A single leucine, on an exposed strand, sat at the center of this binding site: four side chains of the starting binder touched it at once. Around it lay other greasy strand residues, and at one edge was a loop where a proline stood next to an acidic residue. The target was the N-terminal domain of the ATP synthase F1 complex delta/epsilon subunit from Eubacteriales, part of the enzyme's rotating central stalk. The binder was a 71-residue minibinder of three helices.

Target sequence: MAAYDLVVATPDGELFNGKAQMLTVRGVSGDLAIMALHAPFVTSVKKGECKIIAEDGSVIKAVTDGGLLTVSNDKTVYLTSSFEKVE

Starting binder: HKSPQQIENERKAREIIAKKKKMLAKEKDPGLAEAIREQIKLIRIFLKKGKVTDSPLKLFQIQFRALVAAQ

Computed backbone of the complex, before any changes:
């Protein structure tokens, strides 16, 4: 599956910085999934579950306090004020 | 004690905030206005925690460029 550059970060550290297949966050109107080749896009994110499928297929789940997601040709960046990784 | 690099990074982050406040004053799309407000809030949280290092500053700049392109 195609992958893209993703950073998910807080002031306390980076949850993820690498290649990802998918990022799922709680958008304004419901769950939002970002995959490779998504058109440029900017949105706020609500507090809720965050799921990352890394390039190798491994899954990272966290609860994040919402923030700002930007998808661009360069990098996808999700900045949030806190995250709590779950198993 | 802040290093010269930390002082400069914080100055650059505050400059981004000032530019975003100008964008916000002119923005008519409620969705983009909310995104601009959210970025200002996040940068301020990093500033308050003393966490505007080189890597976060690059991320602020990437997100700023994405917001500019969305206008």
């Amino acid at each position: 599956m195609a992958a893209y550059d993703l950073v998910v970060a807080t002031p306390d550290g980076e949850l993820f910085n690498g290649k990802a297949q998918m990022l799922t966050v709680r958008g304004v109107s419901g769950d939002l999934a970002i995959m490779a080749l998504h058109a440029p896009f900017v949105t706020s994110v609500k507090k809720g579950e965050c799921k990352i499928i890394a390039e190798d297929g491994s899954v990272i789940k966290a609860v994040t306090d919402g923030g700002l997601l930007t998808v661009s040709n360069d990098k996808t960046v999700y900045l949030t004020s806190s995250f709590e990784k779950v198993e | 004690h802040k290093s010269p690099q930390q002082i400069e990074n914080e100055r650059k982050a505050r400059e981004i905030i000032a530019k975003k406040k100008k964008m916000l004053a002119k923005e008519k799309d409620p969705g983009l206005a909310e995104a601009i407000r959210e970025q200002i809030k996040l940068i301020r949280i990093f500033l308050k925690k003393g966490k505007v290092t080189d890597s976060p500053l690059k991320l602020f700049q990437i997100q700023f460029r994405a917001l500019v392109a969305a206008q």

That leucine is the target's L79. In the starting model, the binder's L42, L59, F60 and Q63 all met it. L42 came from helix 2, the others from helix 3. F46 and K49, also on helix 2, covered the target's loop residue P11, and K49 formed a salt bridge with the target's D12. Nobody tested binding in the lab: every structure and every effect described here was computed by a structure prediction model. Each variant was compared with the current lead, which at first was the starting binder.

The first variant carried F60M. F60, on helix 3, lay against the target's L79. Computed binding went down by a large margin. M60 still touched L79, but L42 lost L68, F46 lost T10 and K49 lost its packing on P11, while K49 and T53 gained hydrogen bonds to the backbone of S81 and P11, and P56 moved onto P11. Methionine is greasy but has no aromatic ring, which may be what the site missed.

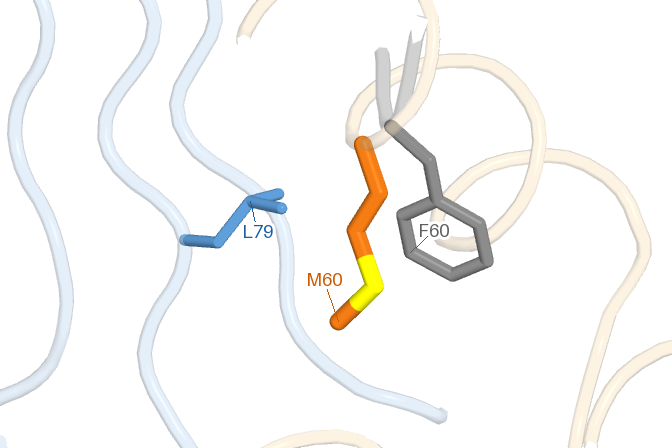
F60M in close-up, with the old side chain in gray, the new one in orange and the target's L79 in blue. Throughout, dashed lines are the polar contacts of just the one model drawn; only those that persist from model to model count as bonds in the text.

Next came L59V, on the same helix. L59 filled a greasy patch made by the target's V7, V77 and L79. The mutation was predicted to be strongly deleterious, and the binder shifted in its modelled pose. V59 kept V77 and L79 but not V7. Q63 lost its hydrogen bond to the backbone of L68 and its contact with T70, E38 came off L68, and I62 settled on T70. Valine is shorter than leucine, so it probably filled the patch less well.

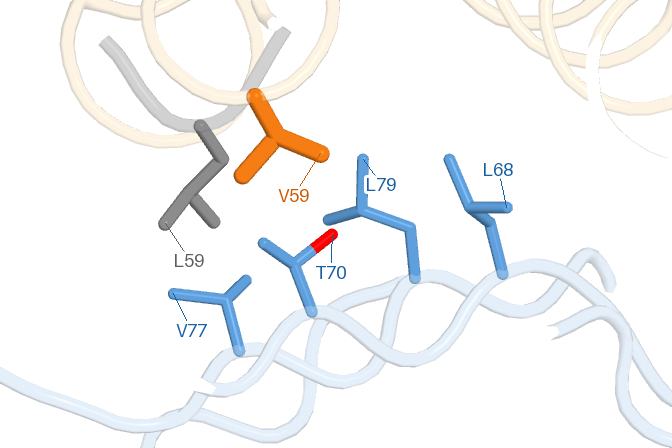
L59V near the target's L68, T70, V77 and L79, with the old binder laid onto the new pose.

P56D and L67I were then made together. P56, at the start of helix 3, had no lasting contact with the target; L67, near the end of that helix, rested on V42. The pair was predicted to be neutral. D56 also stayed clear of the target, and I67 only grazed V42 and L68. I45 gained S81 while K51 lost P11. Isoleucine is as greasy as leucine, which may be why so little changed, though the pair cannot be split here.

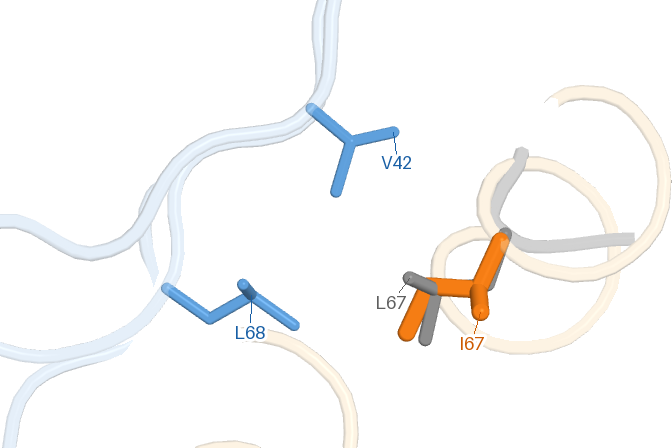
L67I beside the target's V42 and L68.

F46Q changed the helix 2 phenylalanine that covered the target's T10 and P11. The effect was predicted to be severely deleterious: the model no longer settled on a binding pose it could trust, so there are no new contacts to report. Glutamine has no aromatic face to lay on the proline, a likely part of the loss.

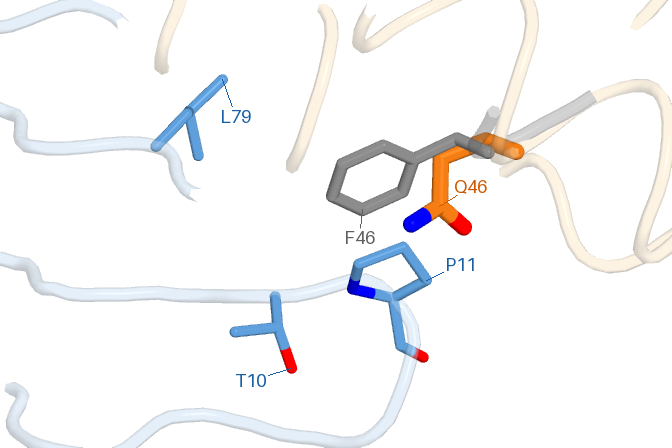
F46Q near the target's T10, P11 and L79, with the variant laid onto the earlier design's pose.

F46I tried a greasy side chain in the same place, against the same T10 and P11. Again computed binding went down sharply, and again no trustworthy pose emerged. Since isoleucine is nonpolar, polarity alone could not account for the glutamine result; the missing aromatic ring fits both.

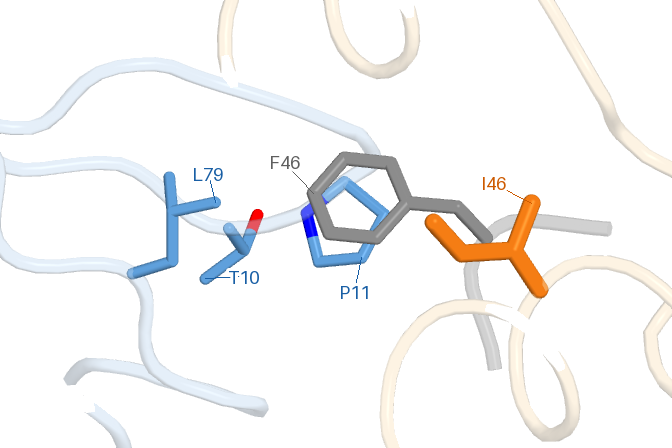
F46I near the target's T10, P11 and L79.

E34Y was made at the upstream end of the helix 2 contact surface, where E34 made only a glancing contact with the target's S44. Y34 covered S44 more fully, yet computed binding fell a long way. E38 lost both G67 and L68, and L42 lost L68. The large ring may have gained its own contact by pushing its neighbors off theirs.

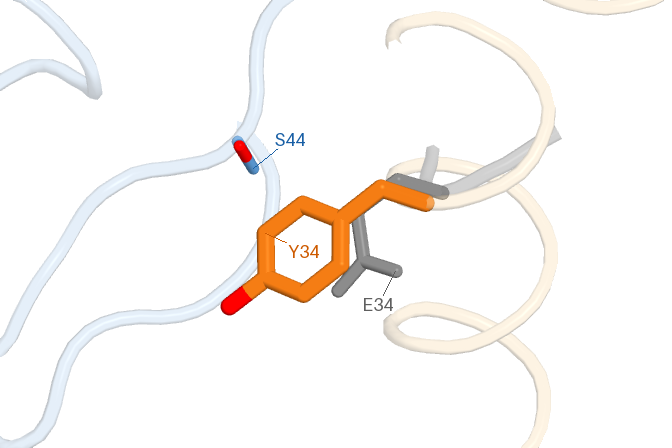
E34Y beside the target's S44.

K41R and L42I came as a pair on helix 2. K41 had no lasting contact, whereas L42 lay on the target's G67, L68, L79 and T80. Computed binding went up, and both mutations were carried into the current lead. R41 now brushed D65, G66, G67 and S81, and I42 covered G67, L79, T80 and S81, trading L68 for S81. Arginine's positive charge near acidic D65 may have helped, but the two mutations were never separated.

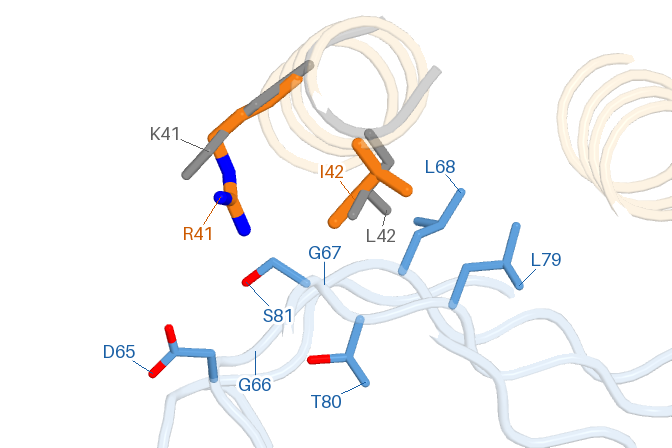
K41R and L42I near the target's D65, G66, G67, L68, L79, T80 and S81.

L59R returned to the leucine that sat on the target's V7, V77 and L79. The mutation was predicted to be deleterious, by a large margin, and left the model without a reliable pose. A charged side chain is costly to bury among greasy ones, which is the probable reason.

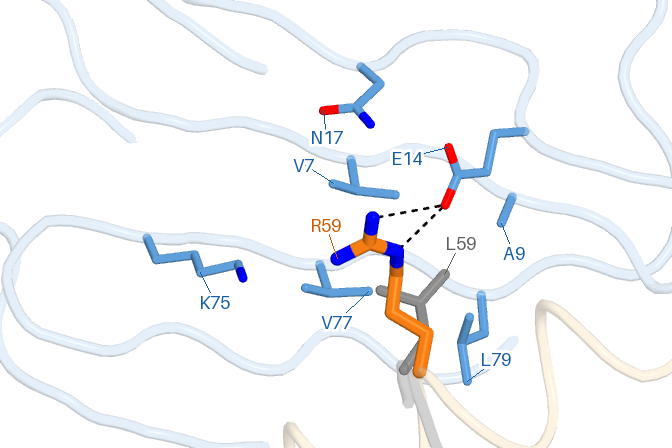
L59R near the target's V7, A9, E14, N17, K75, V77 and L79.

Q39Y was a change on helix 2, where Q39 touched the target's L68. Y39 touched L68 as well, and E38 gained a hydrogen bond to the backbone of G67. Even so, computed binding dropped heavily: L59 lost L79, and Q63 lost its packing on V77 and L79. Tyrosine is much bulkier than glutamine, and its size may have disturbed the contacts on helix 3.

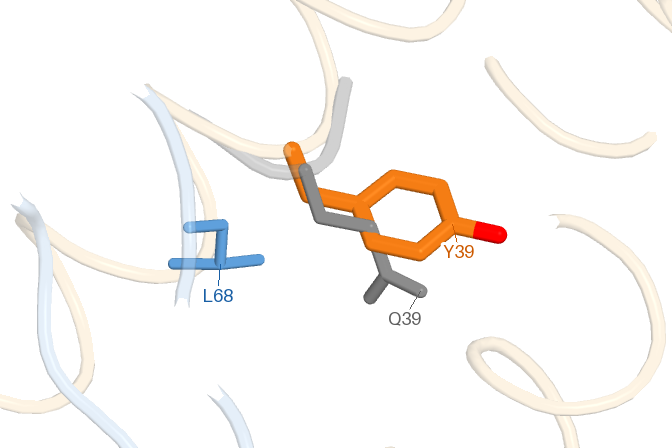
Q39Y beside the target's L68.

Q39L put a smaller, fully nonpolar side chain at that position. This time the prediction was beneficial, and Q39L joined K41R and L42I in the current lead. L39 kept the contact with L68, and Q63 gained a hydrogen bond to T70. A greasy side chain suits a greasy partner such as L68, and leucine offered that without tyrosine's bulk.

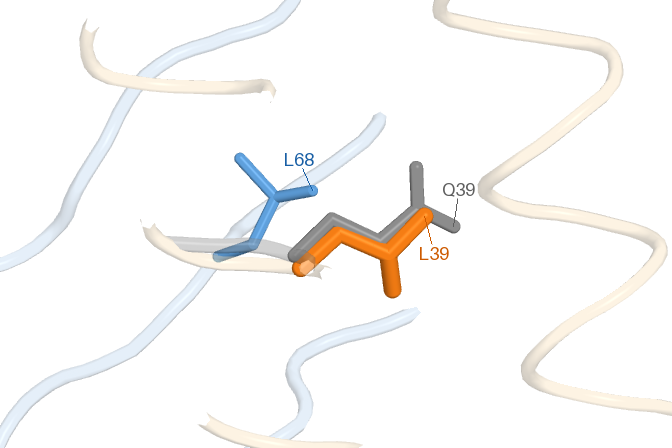
Q39L beside the target's L68.

L67I was now made by itself. In this lead, L67 rested on the target's L68. I67 grazed V42 and L68, and the mutation was predicted to be neutral, in line with the earlier pair that contained it. The two side chains are alike in size and greasiness, so a small effect is unsurprising.

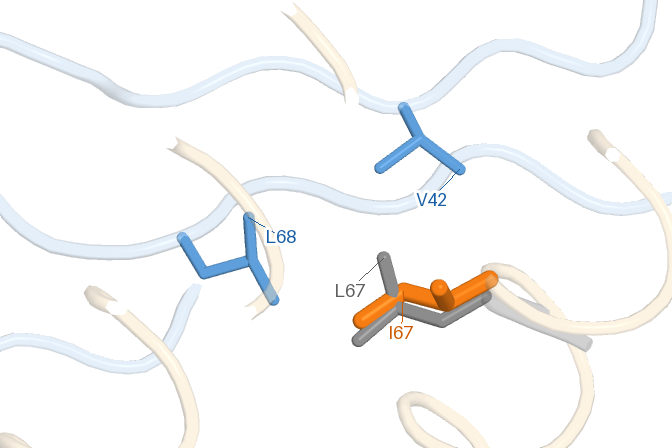
L67I beside the target's V42 and L68.

K51F altered the loop between helices 2 and 3, where K51 lay on the target's P11. F51 lay on P11 too, but computed binding went down. The recorded contacts were otherwise unchanged and do not explain the drop.

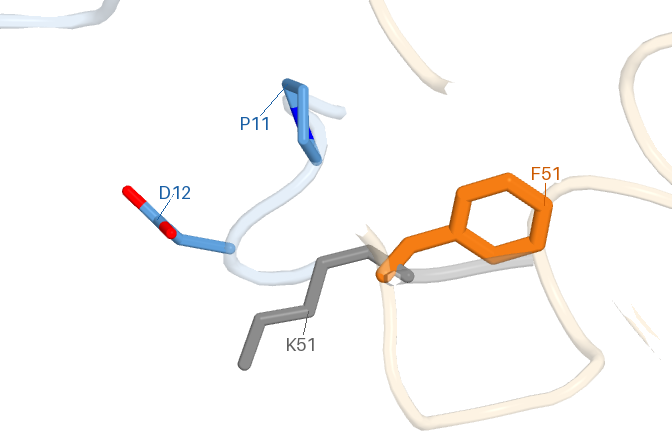
K51F near the target's P11 and D12.

K20L was on helix 1, away from the interface: K20 had no lasting contact with the target, and neither did L20. Computed binding went up, and K20L was added to the current lead. The only change in contacts was a loss, of I62 from V77, so the interface does not account for the gain. K20 sat in a run of four lysines, and removing one positive charge may have eased repulsion within the binder.

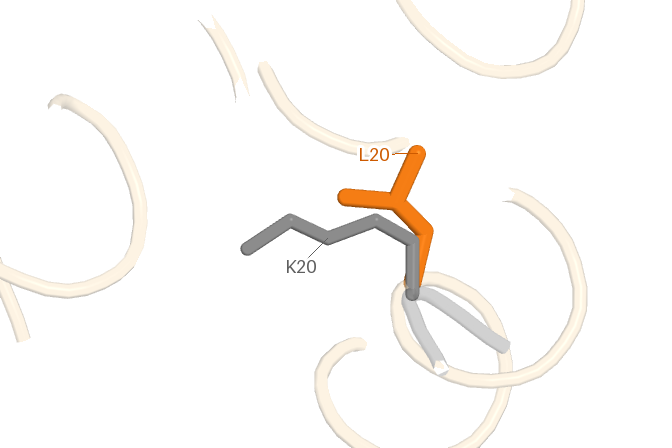
K20L on helix 1, where no target residue was close enough to be drawn.

K49H replaced the helix 2 lysine that covered the target's P11 and formed the salt bridge with D12. H49 had no lasting contact with the target, yet the mutation was predicted to be neutral. Salt bridges near water often add little, because both charges are also well satisfied by the solvent; that may have been so here.

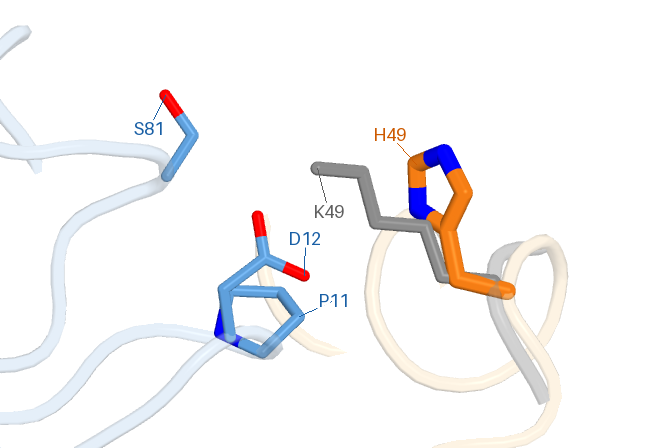
K49H near the target's P11, D12 and S81.

F46M went back to the aromatic residue over the target's T10 and P11. M46 kept both contacts, R41 gained a hydrogen bond to S81, and I45 reached P11. Computed binding nevertheless went down, though less drastically than with glutamine or isoleucine. I42 lost S81 and K49 lost P11. Methionine is long and greasy enough to cover the proline, but again there was no ring.

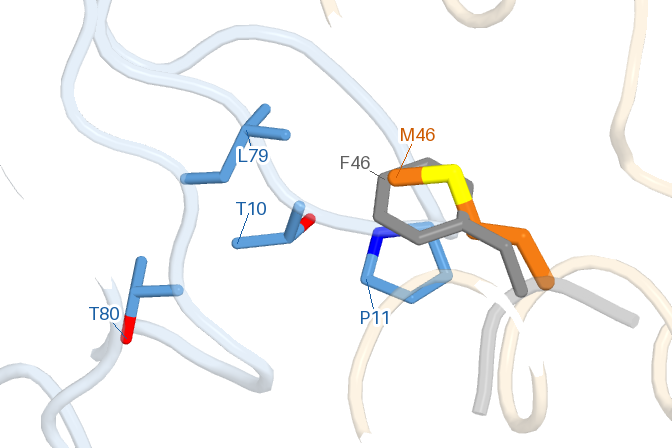
F46M near the target's T10, P11, L79 and T80.

I45H and F46V were neighbors on helix 2, changed together. I45 rested on the target's S81 and F46 on T10 and P11. The pair was predicted to be deleterious. H45 made no lasting contact, V46 kept only P11, and I42 lost G67, T80 and S81. E38 gained L68 and P56 gained P11, which did not make up for it. Valine is far smaller than phenylalanine and probably contributed, but the share of each mutation is unknown.

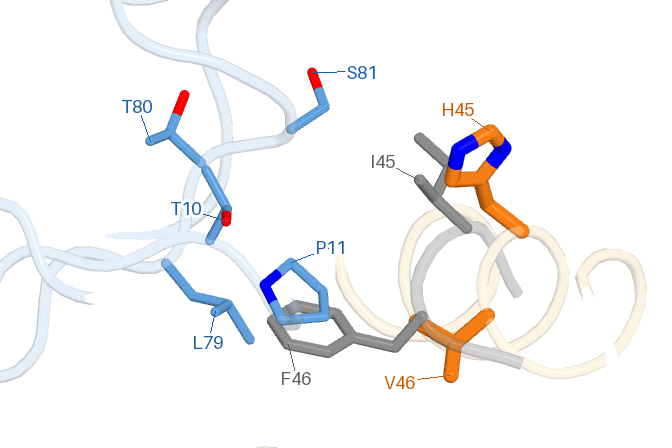
I45H and F46V near the target's T10, P11, L79, T80 and S81.

I45L and Q63N formed another pair. I45 touched the target's S81. Q63, on helix 3, touched L68, T70, V77 and L79, with hydrogen bonds to T70 and to the backbone of L68 and V77. Computed binding went down. L45 covered both P11 and S81, but N63 lost both backbone hydrogen bonds and its contact with V77. Asparagine carries the same amide on a shorter side chain, so reach may be the trouble, although I45L was not tested alone.

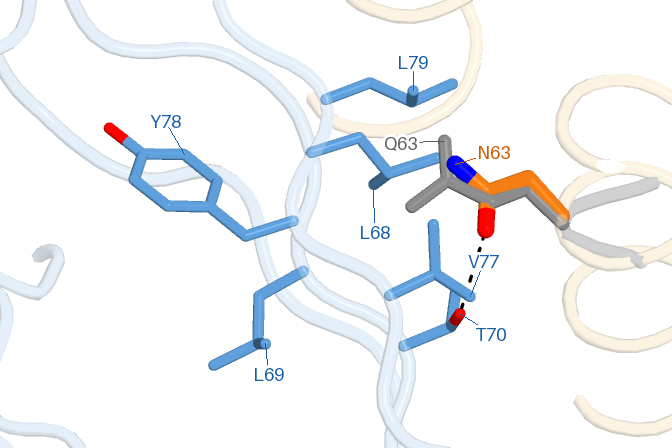
Q63N near the target's L68, L69, T70, V77, Y78 and L79.

L39K tested a charged side chain where L39 lay on the target's L68. K39 still touched L68, and E38 gained S44 and a hydrogen bond to the backbone of G67. The mutation was predicted to be deleterious all the same; I42 lost L79 and Q63 lost its hydrogen bond to T70. A positive charge is a poor match for a greasy leucine.

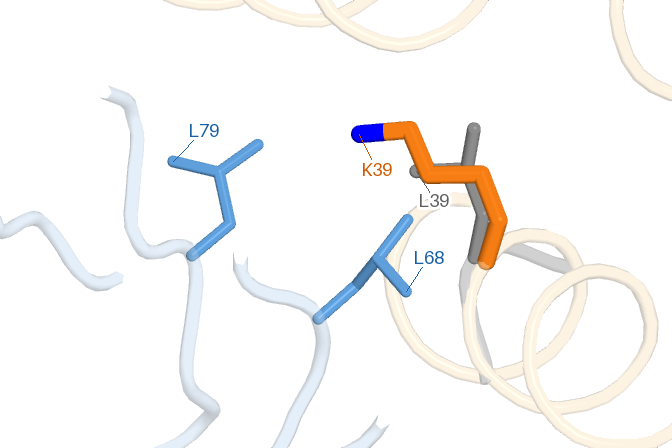
L39K near the target's L68 and L79.

I62M and L67T were both on helix 3. I62 skimmed the target's K75 and V77, while L67 lay on V42 and L68. M62 settled on K75, T67 only grazed V42 and L68, and the pair was predicted to be neutral. Any small gain or loss from either one could have been hidden by the other.

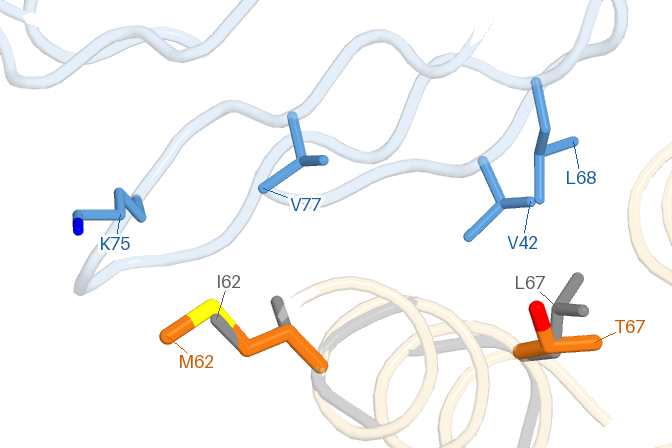
I62M and L67T near the target's V42, L68, K75 and V77.

The best design overall was therefore the lead carrying K20L, Q39L, K41R and L42I, and its computed binding was far better than the starting binder's.

Best design: HKSPQQIENERKAREIIAKLKKMLAKEKDPGLAEAIRELIRIIRIFLKKGKVTDSPLKLFQIQFRALVAAQ

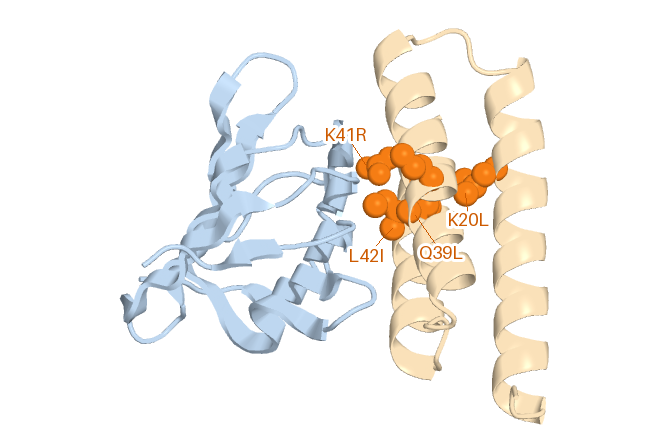
The whole complex, with the target in pale blue, the binder in pale orange and the side chains that differ from the start as orange spheres.

Taken together, the predictions favored a greasy core with an aromatic edge. Over the target's V7, V77 and L79, position 59 called for leucine; valine and arginine both cost a great deal. Phenylalanine was favored at position 60 on L79, where only methionine was tried against it. Position 46, over T10 and P11, also favored phenylalanine, and no replacement matched it, greasy or polar. Position 39, facing L68, favored a nonpolar side chain of moderate size: leucine did better than glutamine or lysine, and tyrosine did worst. Position 63 probably needed glutamine's full length to reach the backbone of L68 and V77, and isoleucine at 42 together with arginine at 41 suited the stretch from G67 to S81, but both of those lessons rest on paired mutations. Position 67 was tolerant, and the salt bridge from position 49 to D12 looked dispensable. The predictions advised against charge in the greasy patch, against a large ring at 34 or 39, and against phenylalanine in place of the loop lysine at 51. They also showed that a position away from the interface, such as 20, could matter, and that a new contact did not by itself mean better predicted binding.